Mutating a minibinder against an actinomycete decarboxylase

An arginine stood out at this site on 2-oxo-4-hydroxy-4-carboxy-5-ureidoimidazoline decarboxylase from Actinomycetes, its long, charged side chain rising from a helical stretch rich in alanine and glycine. An 80-residue minibinder was modelled against that surface and mutated. All structures and binding outcomes here came from computation, and none was measured.

Target sequence: MPDTLTALDAFNARPPDEAERDLVACCACRAFAAKVAGLRPYRGLGELLAAADAAVRELEWSGVLEALSAHPRIGERAAGSGTEATWSRQEQSGAGDAPRAALAGGNRAYEQRFGHVYLVCATGLSGAELLAKLTSRLRNDEETERDIVRAELAAITRVRLRKLMGEDR

Starting binder: MTKEEKEELIEDVKGDLAFFKVMIEEEPEEDEEYGFEFYLGEEEDELEDYLENYSKRLIKSGEFEAVYKAFQKLLDKLLQ

Folding the sequences together gives this model.
Amino acid sequence: MPDTLTALDAFNARPPDEAERDLVACCACRAFAAKVAGLRPYRGLGELLAAADAAVRELEWSGVLEALSAHPRIGERAAGSGTEATWSRQEQSGAGDAPRAALAGGNRAYEQRFGHVYLVCATGLSGAELLAKLTSRLRNDEETERDIVRAELAAITRVRLRKLMGEDR
Amino acid sequence: MTKEEKEELIEDVKGDLAFFKVMIEEEPEEDEEYGFEFYLGEEEDELEDYLENYSKRLIKSGEFEAVYKAFQKLLDKLLQ
């Protein structure tokens, strides 16, 4: 007979400062967190996700850079962290020494060209796929790459918001 | 430079070379002629500093064969 109080209901009722902290964990930009929290209450997860997507797409570039500063480089997470199990297992496989070394070099080249970390929604991607995306994106002009960064940030934010609302399987 | 610092630089340069090789292999070569000369300083810190500024320009311009050759020379010097 219980239930009815969803994670979304709790989020809608949370004090503004606590709601904003929850949102910063999904996208580390204060303008994003303030905007999405300020549009509460949400009647469903779909409405929340749509508002978050719009908020990311409308960020000033400085807000995007703020969010990027909280992201680690792909391929540089410590193997002993335990919390990045999928990436840590790939690093410990030992079968792909060249992809790991090339990703490290690629991260350096990307940051030299664009001035920020290589951001990619890595869910379900192999190291080879991450490297292939990196090489393709390194060839983009700055305006094109900024559009892709916003799309990747929005994708990451969507994944994290689903986790926040309890849709994790 | 300490032994540990030199070993770390060697590994970083190997990673850079691995990446630039991937970039080169993904583009057909249109011009097999070398396009410019790369001048190296005599000191390792001068070389590293020069190469950093040089690679930034070359990466932005997409001249990955030139960057690869420069980093290969750097690696060769580091391994002496």

Each variant was made from the best design so far, the template, and compared with it. All mutations were in the binder, and residues numbered above 80 belong to the target.

The arginine, R108, initially formed salt bridges with D12 and D16 on the binder's first helix. Further along that helix, A18 touched A102, F19 lay across the patch around G105 and G106, and M23, E26 and the loop residue E27 reached the target helix carrying T135, L138 and R139.

The first variant was D16K/E26Q. D16 had paired with R108, and E26 had hydrogen-bonded to T135. The pair appeared detrimental to predicted binding and was dropped. No reliable bound arrangement emerged. A lysine facing R108 would turn attraction into repulsion, a plausible cause, though its effect was not separated from that of E26Q.

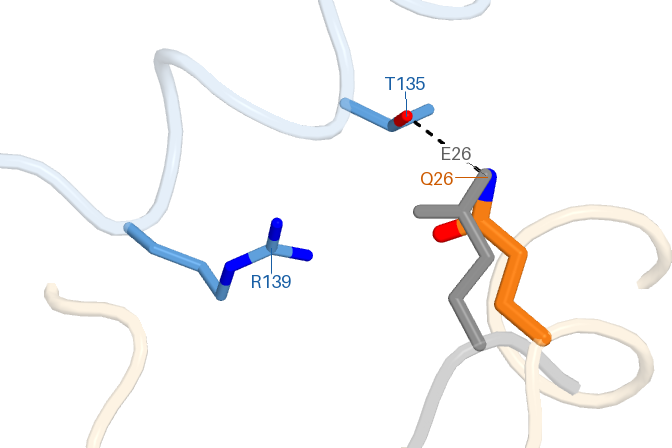
E26Q beside T135 and R139, with the old side chain gray, the new one orange and target residues blue. Each close-up shows one of several predicted models, with close polar atoms joined by dashes; some don't hold up in repeat predictions, and the text doesn't count them.

Next came E26H/E52D/I59A/K60Q. E26 had bonded to T135 and I59 had rested on A109, while E52 and K60 only grazed Q112 and R113, respectively. The set hurt modelled binding, so the starting design stayed. The binder could not be placed with confidence. Shortening I59 may have cost some nonpolar contact, but any of the four mutations could have contributed.

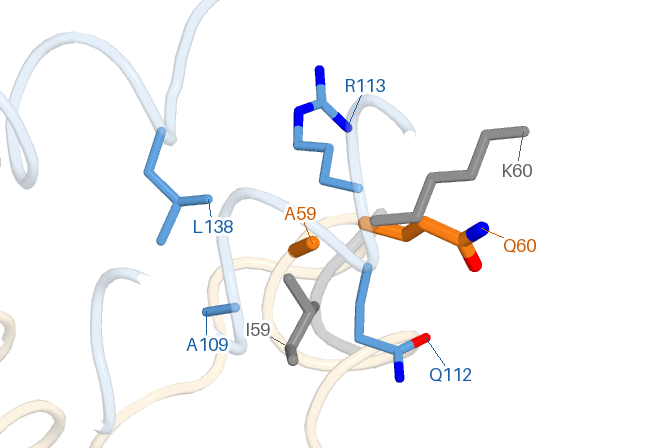
I59A and K60Q with target A109, Q112, R113 and L138.

K56Y replaced a lysine on the second strand that just reached Q112. With this mutation, affinity was predicted to increase, and the variant became the template. Y56 also only brushed Q112, but the binder shifted: A18 gained A101 and V22 gained L131, while F19 left L131 and T135, and M23 left L138. The benefit probably came from this reseating more than from any direct grip by the tyrosine.

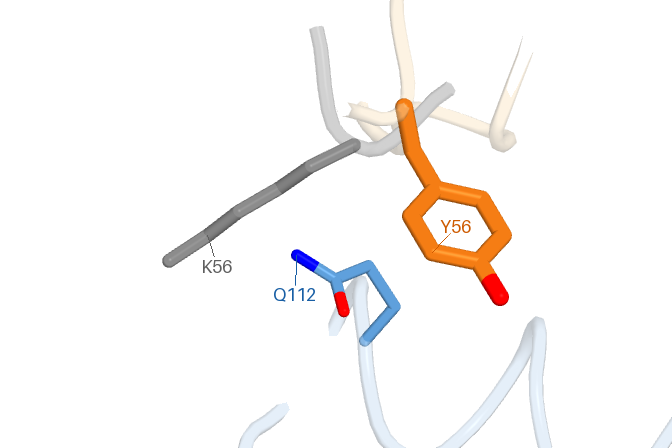
K56Y beside target Q112.

D16E/F19Y altered a salt-bridge partner of R108 and the ring covering A102, G105, G106, A109, L134 and L138. It appeared highly detrimental to computed binding and was discarded. With no dependable complex to inspect, I could only infer that a hydroxyl suited the nonpolar patch poorly, or that the longer acid met R108 at an awkward distance.

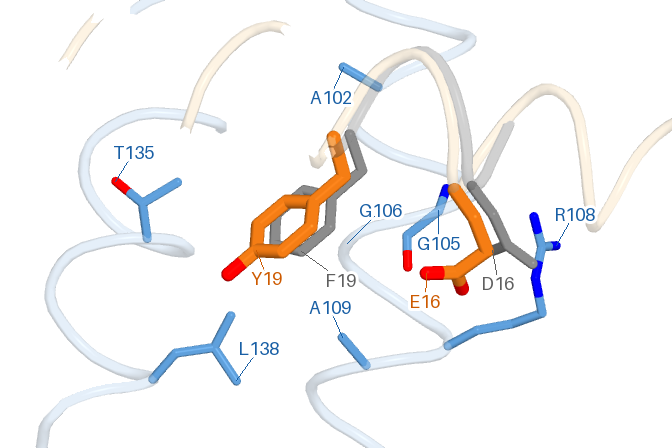
F19Y and D16E, laid onto the earlier pose, with target A102, G105, G106, R108, A109 and L138.

Consider F19M/E26D, which changed the same ring along with a glutamate that by then touched both T135 and R139. It hurt predicted binding badly, and the template stood. The binder's position was left uncertain. A flexible methionine may have covered the patch less steadily, and aspartate may have fallen short of its partners.

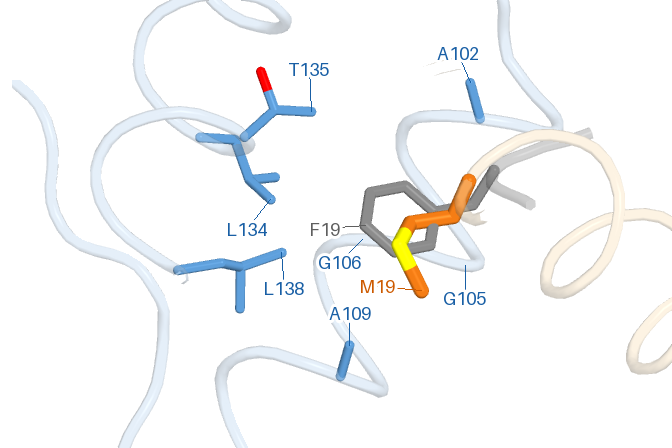
F19M among target A102, G105, G106, A109, L134 and L138.

In D16Q/G35P/F38M, the old aspartate had paired with R108, while on the first strand G35 had skimmed R113 and F38 had leaned on A109. Given these mutations, expected affinity fell sharply, and none was kept. No convincing docking resulted. Each was suspect, since glutamine removes a charge, proline removes a backbone hydrogen-bond donor from a strand, and methionine gives up a rigid ring.

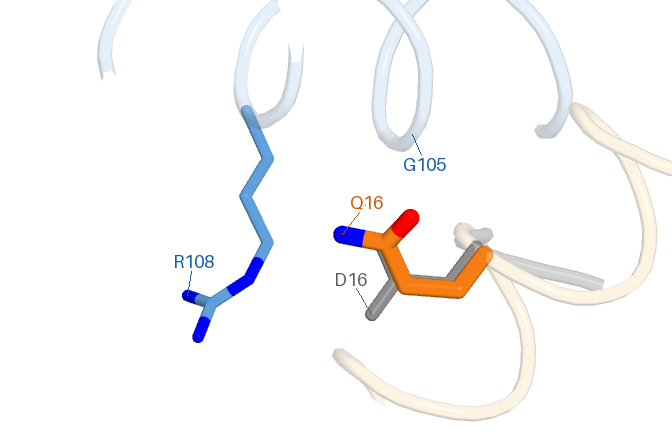
D16Q near target G105 and R108.

F19L/G35Y changed the ring over the glycine patch and the glycine near R113. It appeared beneficial to modelled binding and became the template. L19 kept a smaller footprint, on G105 and G106, while Y35 lay against R113. Glycines leave a helix backbone exposed, so a compact nonpolar side chain can sit close, and tyrosine offers arginine a broad face. The new R113 contact may have outweighed the lost coverage, though neither mutation was tried alone.

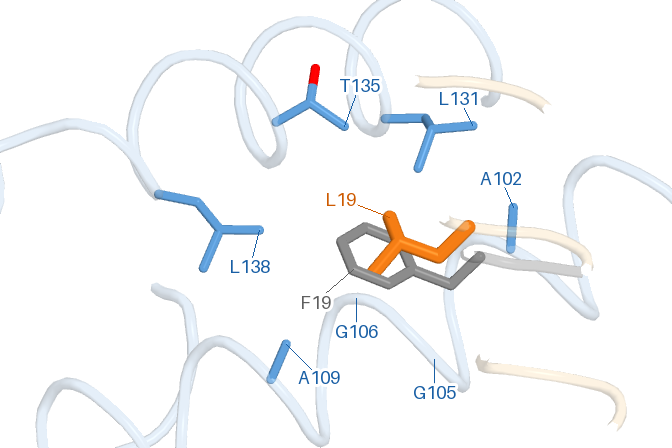
F19L with target A102, G105, G106, A109 and L138.

Then there was G15V/M23H. G15 had sat just within reach of A101, A102 and G105, and M23 had pressed on T135. The pair greatly hurt predicted binding and was rejected. The model gave no trustworthy placement. Glycine lets helices approach closely, so valine may have wedged them apart, although the histidine could also have been responsible.

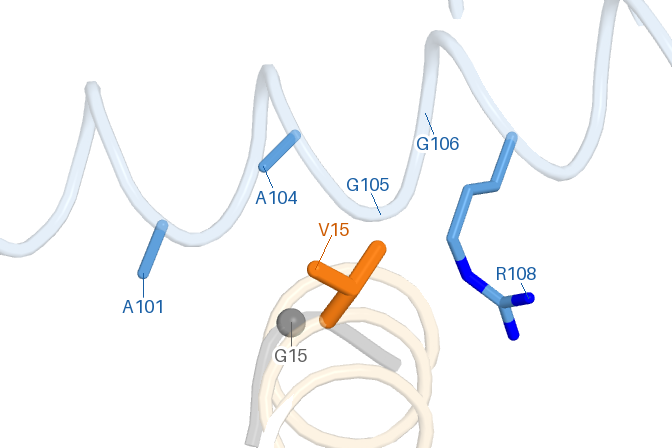
G15V, laid onto the earlier pose, with target A101, A104, G105, G106 and R108.

E37I replaced a first-strand glutamate in faint contact with Q112. With isoleucine there, affinity was predicted to decrease, so E37 stayed. I37 actually made fuller contact with Q112, so the contacts did not explain the loss. Perhaps this polar neighbourhood suited a long, hydrophilic side chain better.

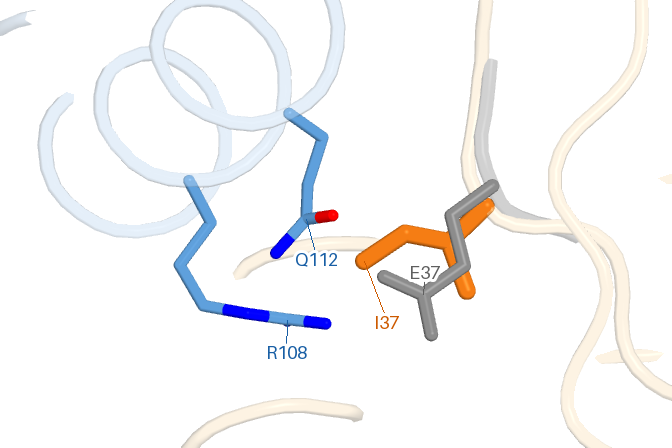
E37I beside target R108 and Q112.

A18Y/L19Q changed an alanine nestled against A101 and A102 and the leucine on G105 and G106. It appeared strongly detrimental to computed binding and was set aside. No well-defined complex formed in the model. Tyrosine may have been too bulky for so close an approach, and glutamine would have put a polar amide against a surface with few partners for it.

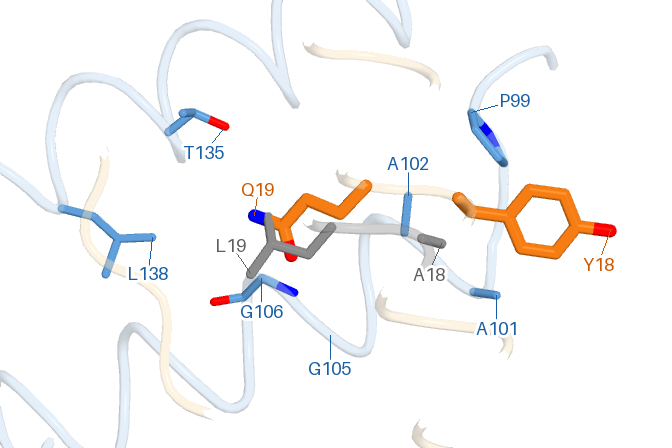
L19Q and A18Y with target A101, A102, G105 and G106.

Take G15H/E26R/F36I/E37W. G15 had bordered the alanine and glycine patch, E26 had hydrogen-bonded to T135, F36 had contacted A109 and L138, and E37 had brushed Q112. The combination severely hurt modelled binding, leaving the template unchanged. The binder found no clear seat. Crowding at position 15 was again plausible, as was repulsion between R26 and R139, but the causes could not be untangled.

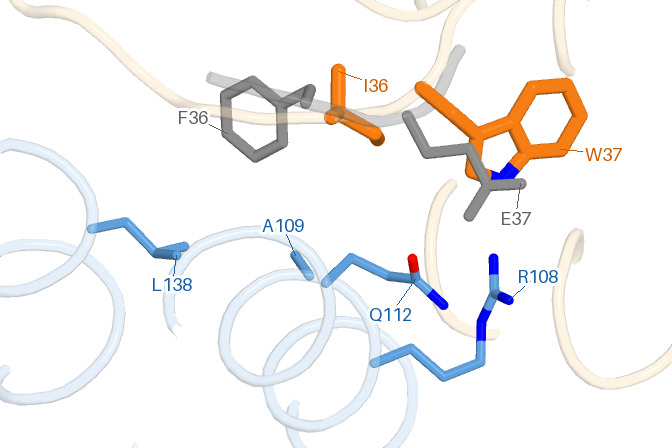
E37W and F36I, laid onto the earlier pose, with target R108, A109, Q112 and L138.

V22Y/E26Q replaced a valine touching L131 and the glutamate bonded to T135. With both in place, expected affinity rose, and this became the template. Y22 spanned L131 and T135, whereas Q26 made no lasting target contact. The larger ring probably made up for the lost hydrogen bond. Seeing E26Q tolerated here also made D16K the likelier culprit in the first variant.

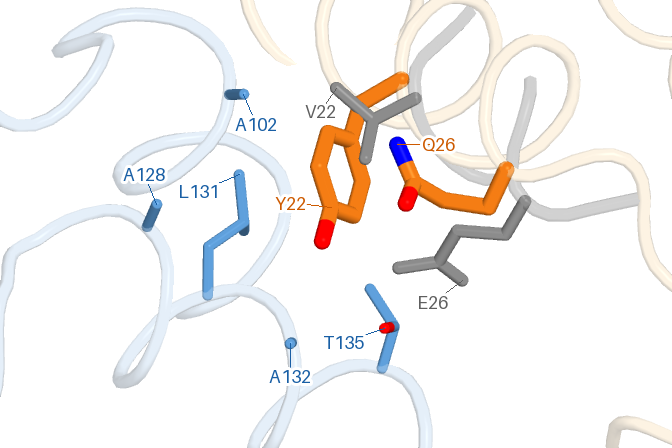
V22Y and E26Q with target A128, L131, A132 and T135.

Y54E/E65K changed a loop residue and one on the third helix, neither in steady contact with the target. It appeared very detrimental to predicted binding and was dropped. The new residues did not engage the target either, yet E32 lost its packing against R139, and Y34 its packing against L138. That suggested an indirect effect through the binder's own fold.

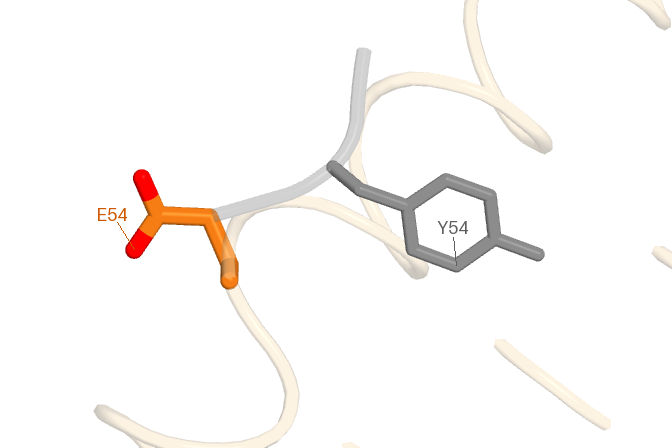
Y54E, with the old binder laid onto the new pose and no target residue close enough to draw.

Let's talk about E37R/L58K/S61A/Q72E. E37 had by then settled against Q112, and the other three had no persistent target contact. The set helped computed binding, and all four were carried forward. R37 ended up near R108, a like-charge pairing that would normally be unfavorable, and the rest stayed off the target. The contacts did not account for the gain.

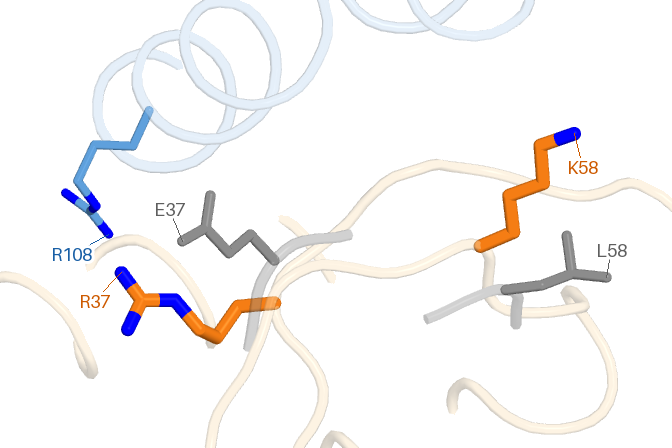
E37R and L58K with target R108, the old binder laid onto the new pose.

L51P replaced a second-helix leucine that had no regular contact with the target. With proline there, predicted affinity stayed about the same, and the template was retained. P51 made no steady contact either, although R37 picked up Q112. Proline often disrupts helices, but any disturbance here apparently mattered little to the interface.

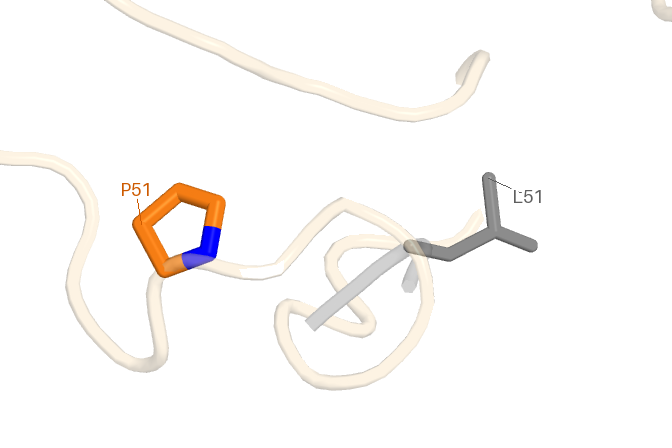
L51P, with the old binder laid onto the new pose and no target residue near enough to show.

D12R changed an aspartate that had held R108 through a salt bridge, packing and a backbone hydrogen bond. It appeared detrimental to modelled binding and was not kept. R12 preserved the packing and the hydrogen bond but put a positive charge beside R108. As a lone mutation, it gave the cleanest evidence that charge mattered here.

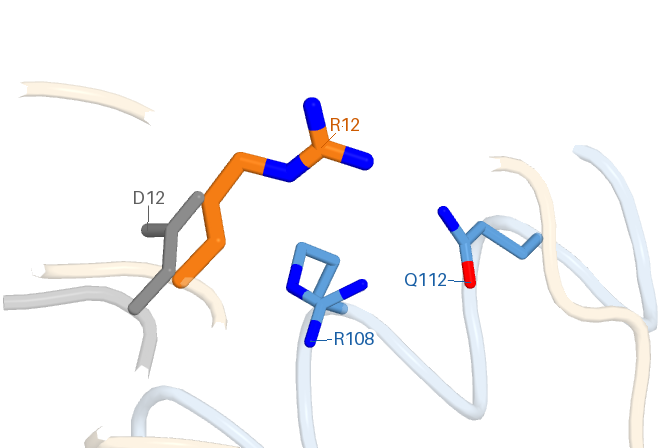
D12R beside target R108 and Q112.

Next was D16R/E33K. D16 had been the other acid on R108, and E33 had lightly touched R139. The pair hurt predicted binding greatly and was discarded. The binder shifted, with R16 hydrogen-bonding to Q112 and K33 finding no steady partner, while E32 and Y34 both lost hold of R139. Replacing acids with bases near two target arginines probably unsettled both regions.

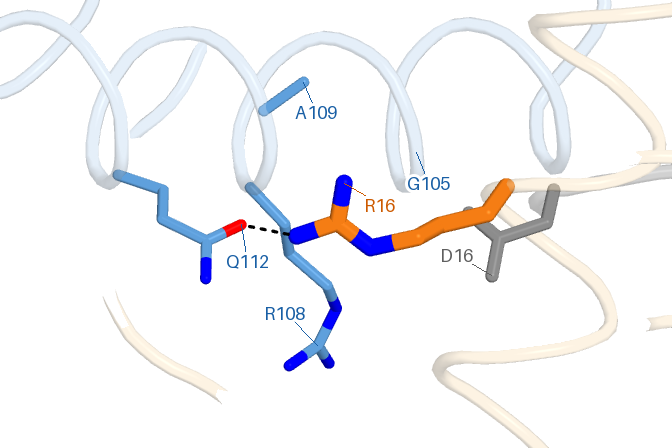
D16R with target G105, R108, A109 and Q112.

In F36V/E65K/L79E, the old phenylalanine had rested on L138, while E65 and L79 on the third helix had no stable target contact. With these mutations, affinity was expected to increase, and the variant became the template. V36 only grazed A109 and the other two remained off the interface, so the contacts offered no clear reason. The presence of E65K here did point to Y54E as the likelier cause of that earlier pair's loss.

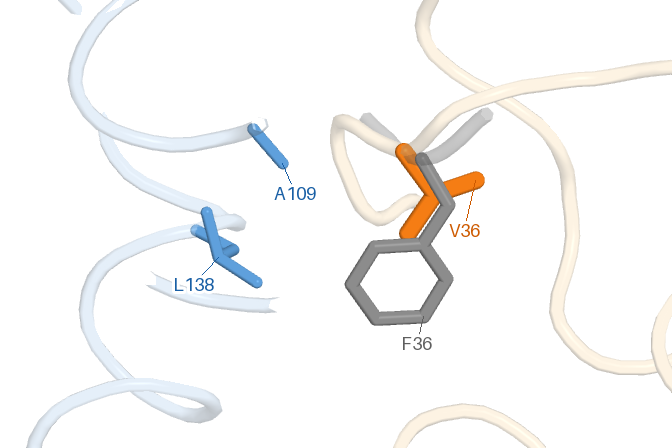
F36V with target A109 and L138.

That variant was the best overall, with a confidently modelled interface and far better predicted binding than the start. It carried F19L/V22Y/E26Q/G35Y/F36V/E37R/K56Y/L58K/S61A/E65K/Q72E/L79E.

Final binder: MTKEEKEELIEDVKGDLALFKYMIEQEPEEDEEYYVRFYLGEEEDELEDYLENYSYRKIKAGEFKAVYKAFEKLLDKLEQ

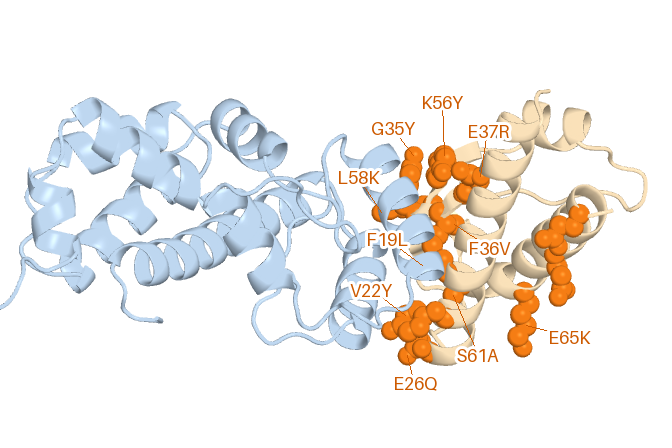
The final complex, with the target pale blue, the binder pale orange and side chains that differ from the start as orange spheres.

For this target, the predictions favored acids facing two of its arginines: aspartates at binder positions 12 and 16 for R108 and, on less direct evidence, glutamate at 32 for R139. Against the alanine and glycine patch, they favored small residues at 15 and 18 and a nonpolar one at 19, leucine in the best design. Tyrosines lined the surrounding surface, with Y22 on L131 and T135 alongside M23, Y34 on R139, Y56 on A109 and Q112, and Y35 on Q112 and R113, its backbone hydrogen-bonded to that of L138. Of these, only Y56 was tested alone.

The predictions disfavored positive charge at 12 or 16, isoleucine at 37, and variants with bulk at 15 or 18 or a polar group at 19, although most of that evidence came from combined mutations. They also favored keeping Y54, which may have supported the binding face without steadily touching the target.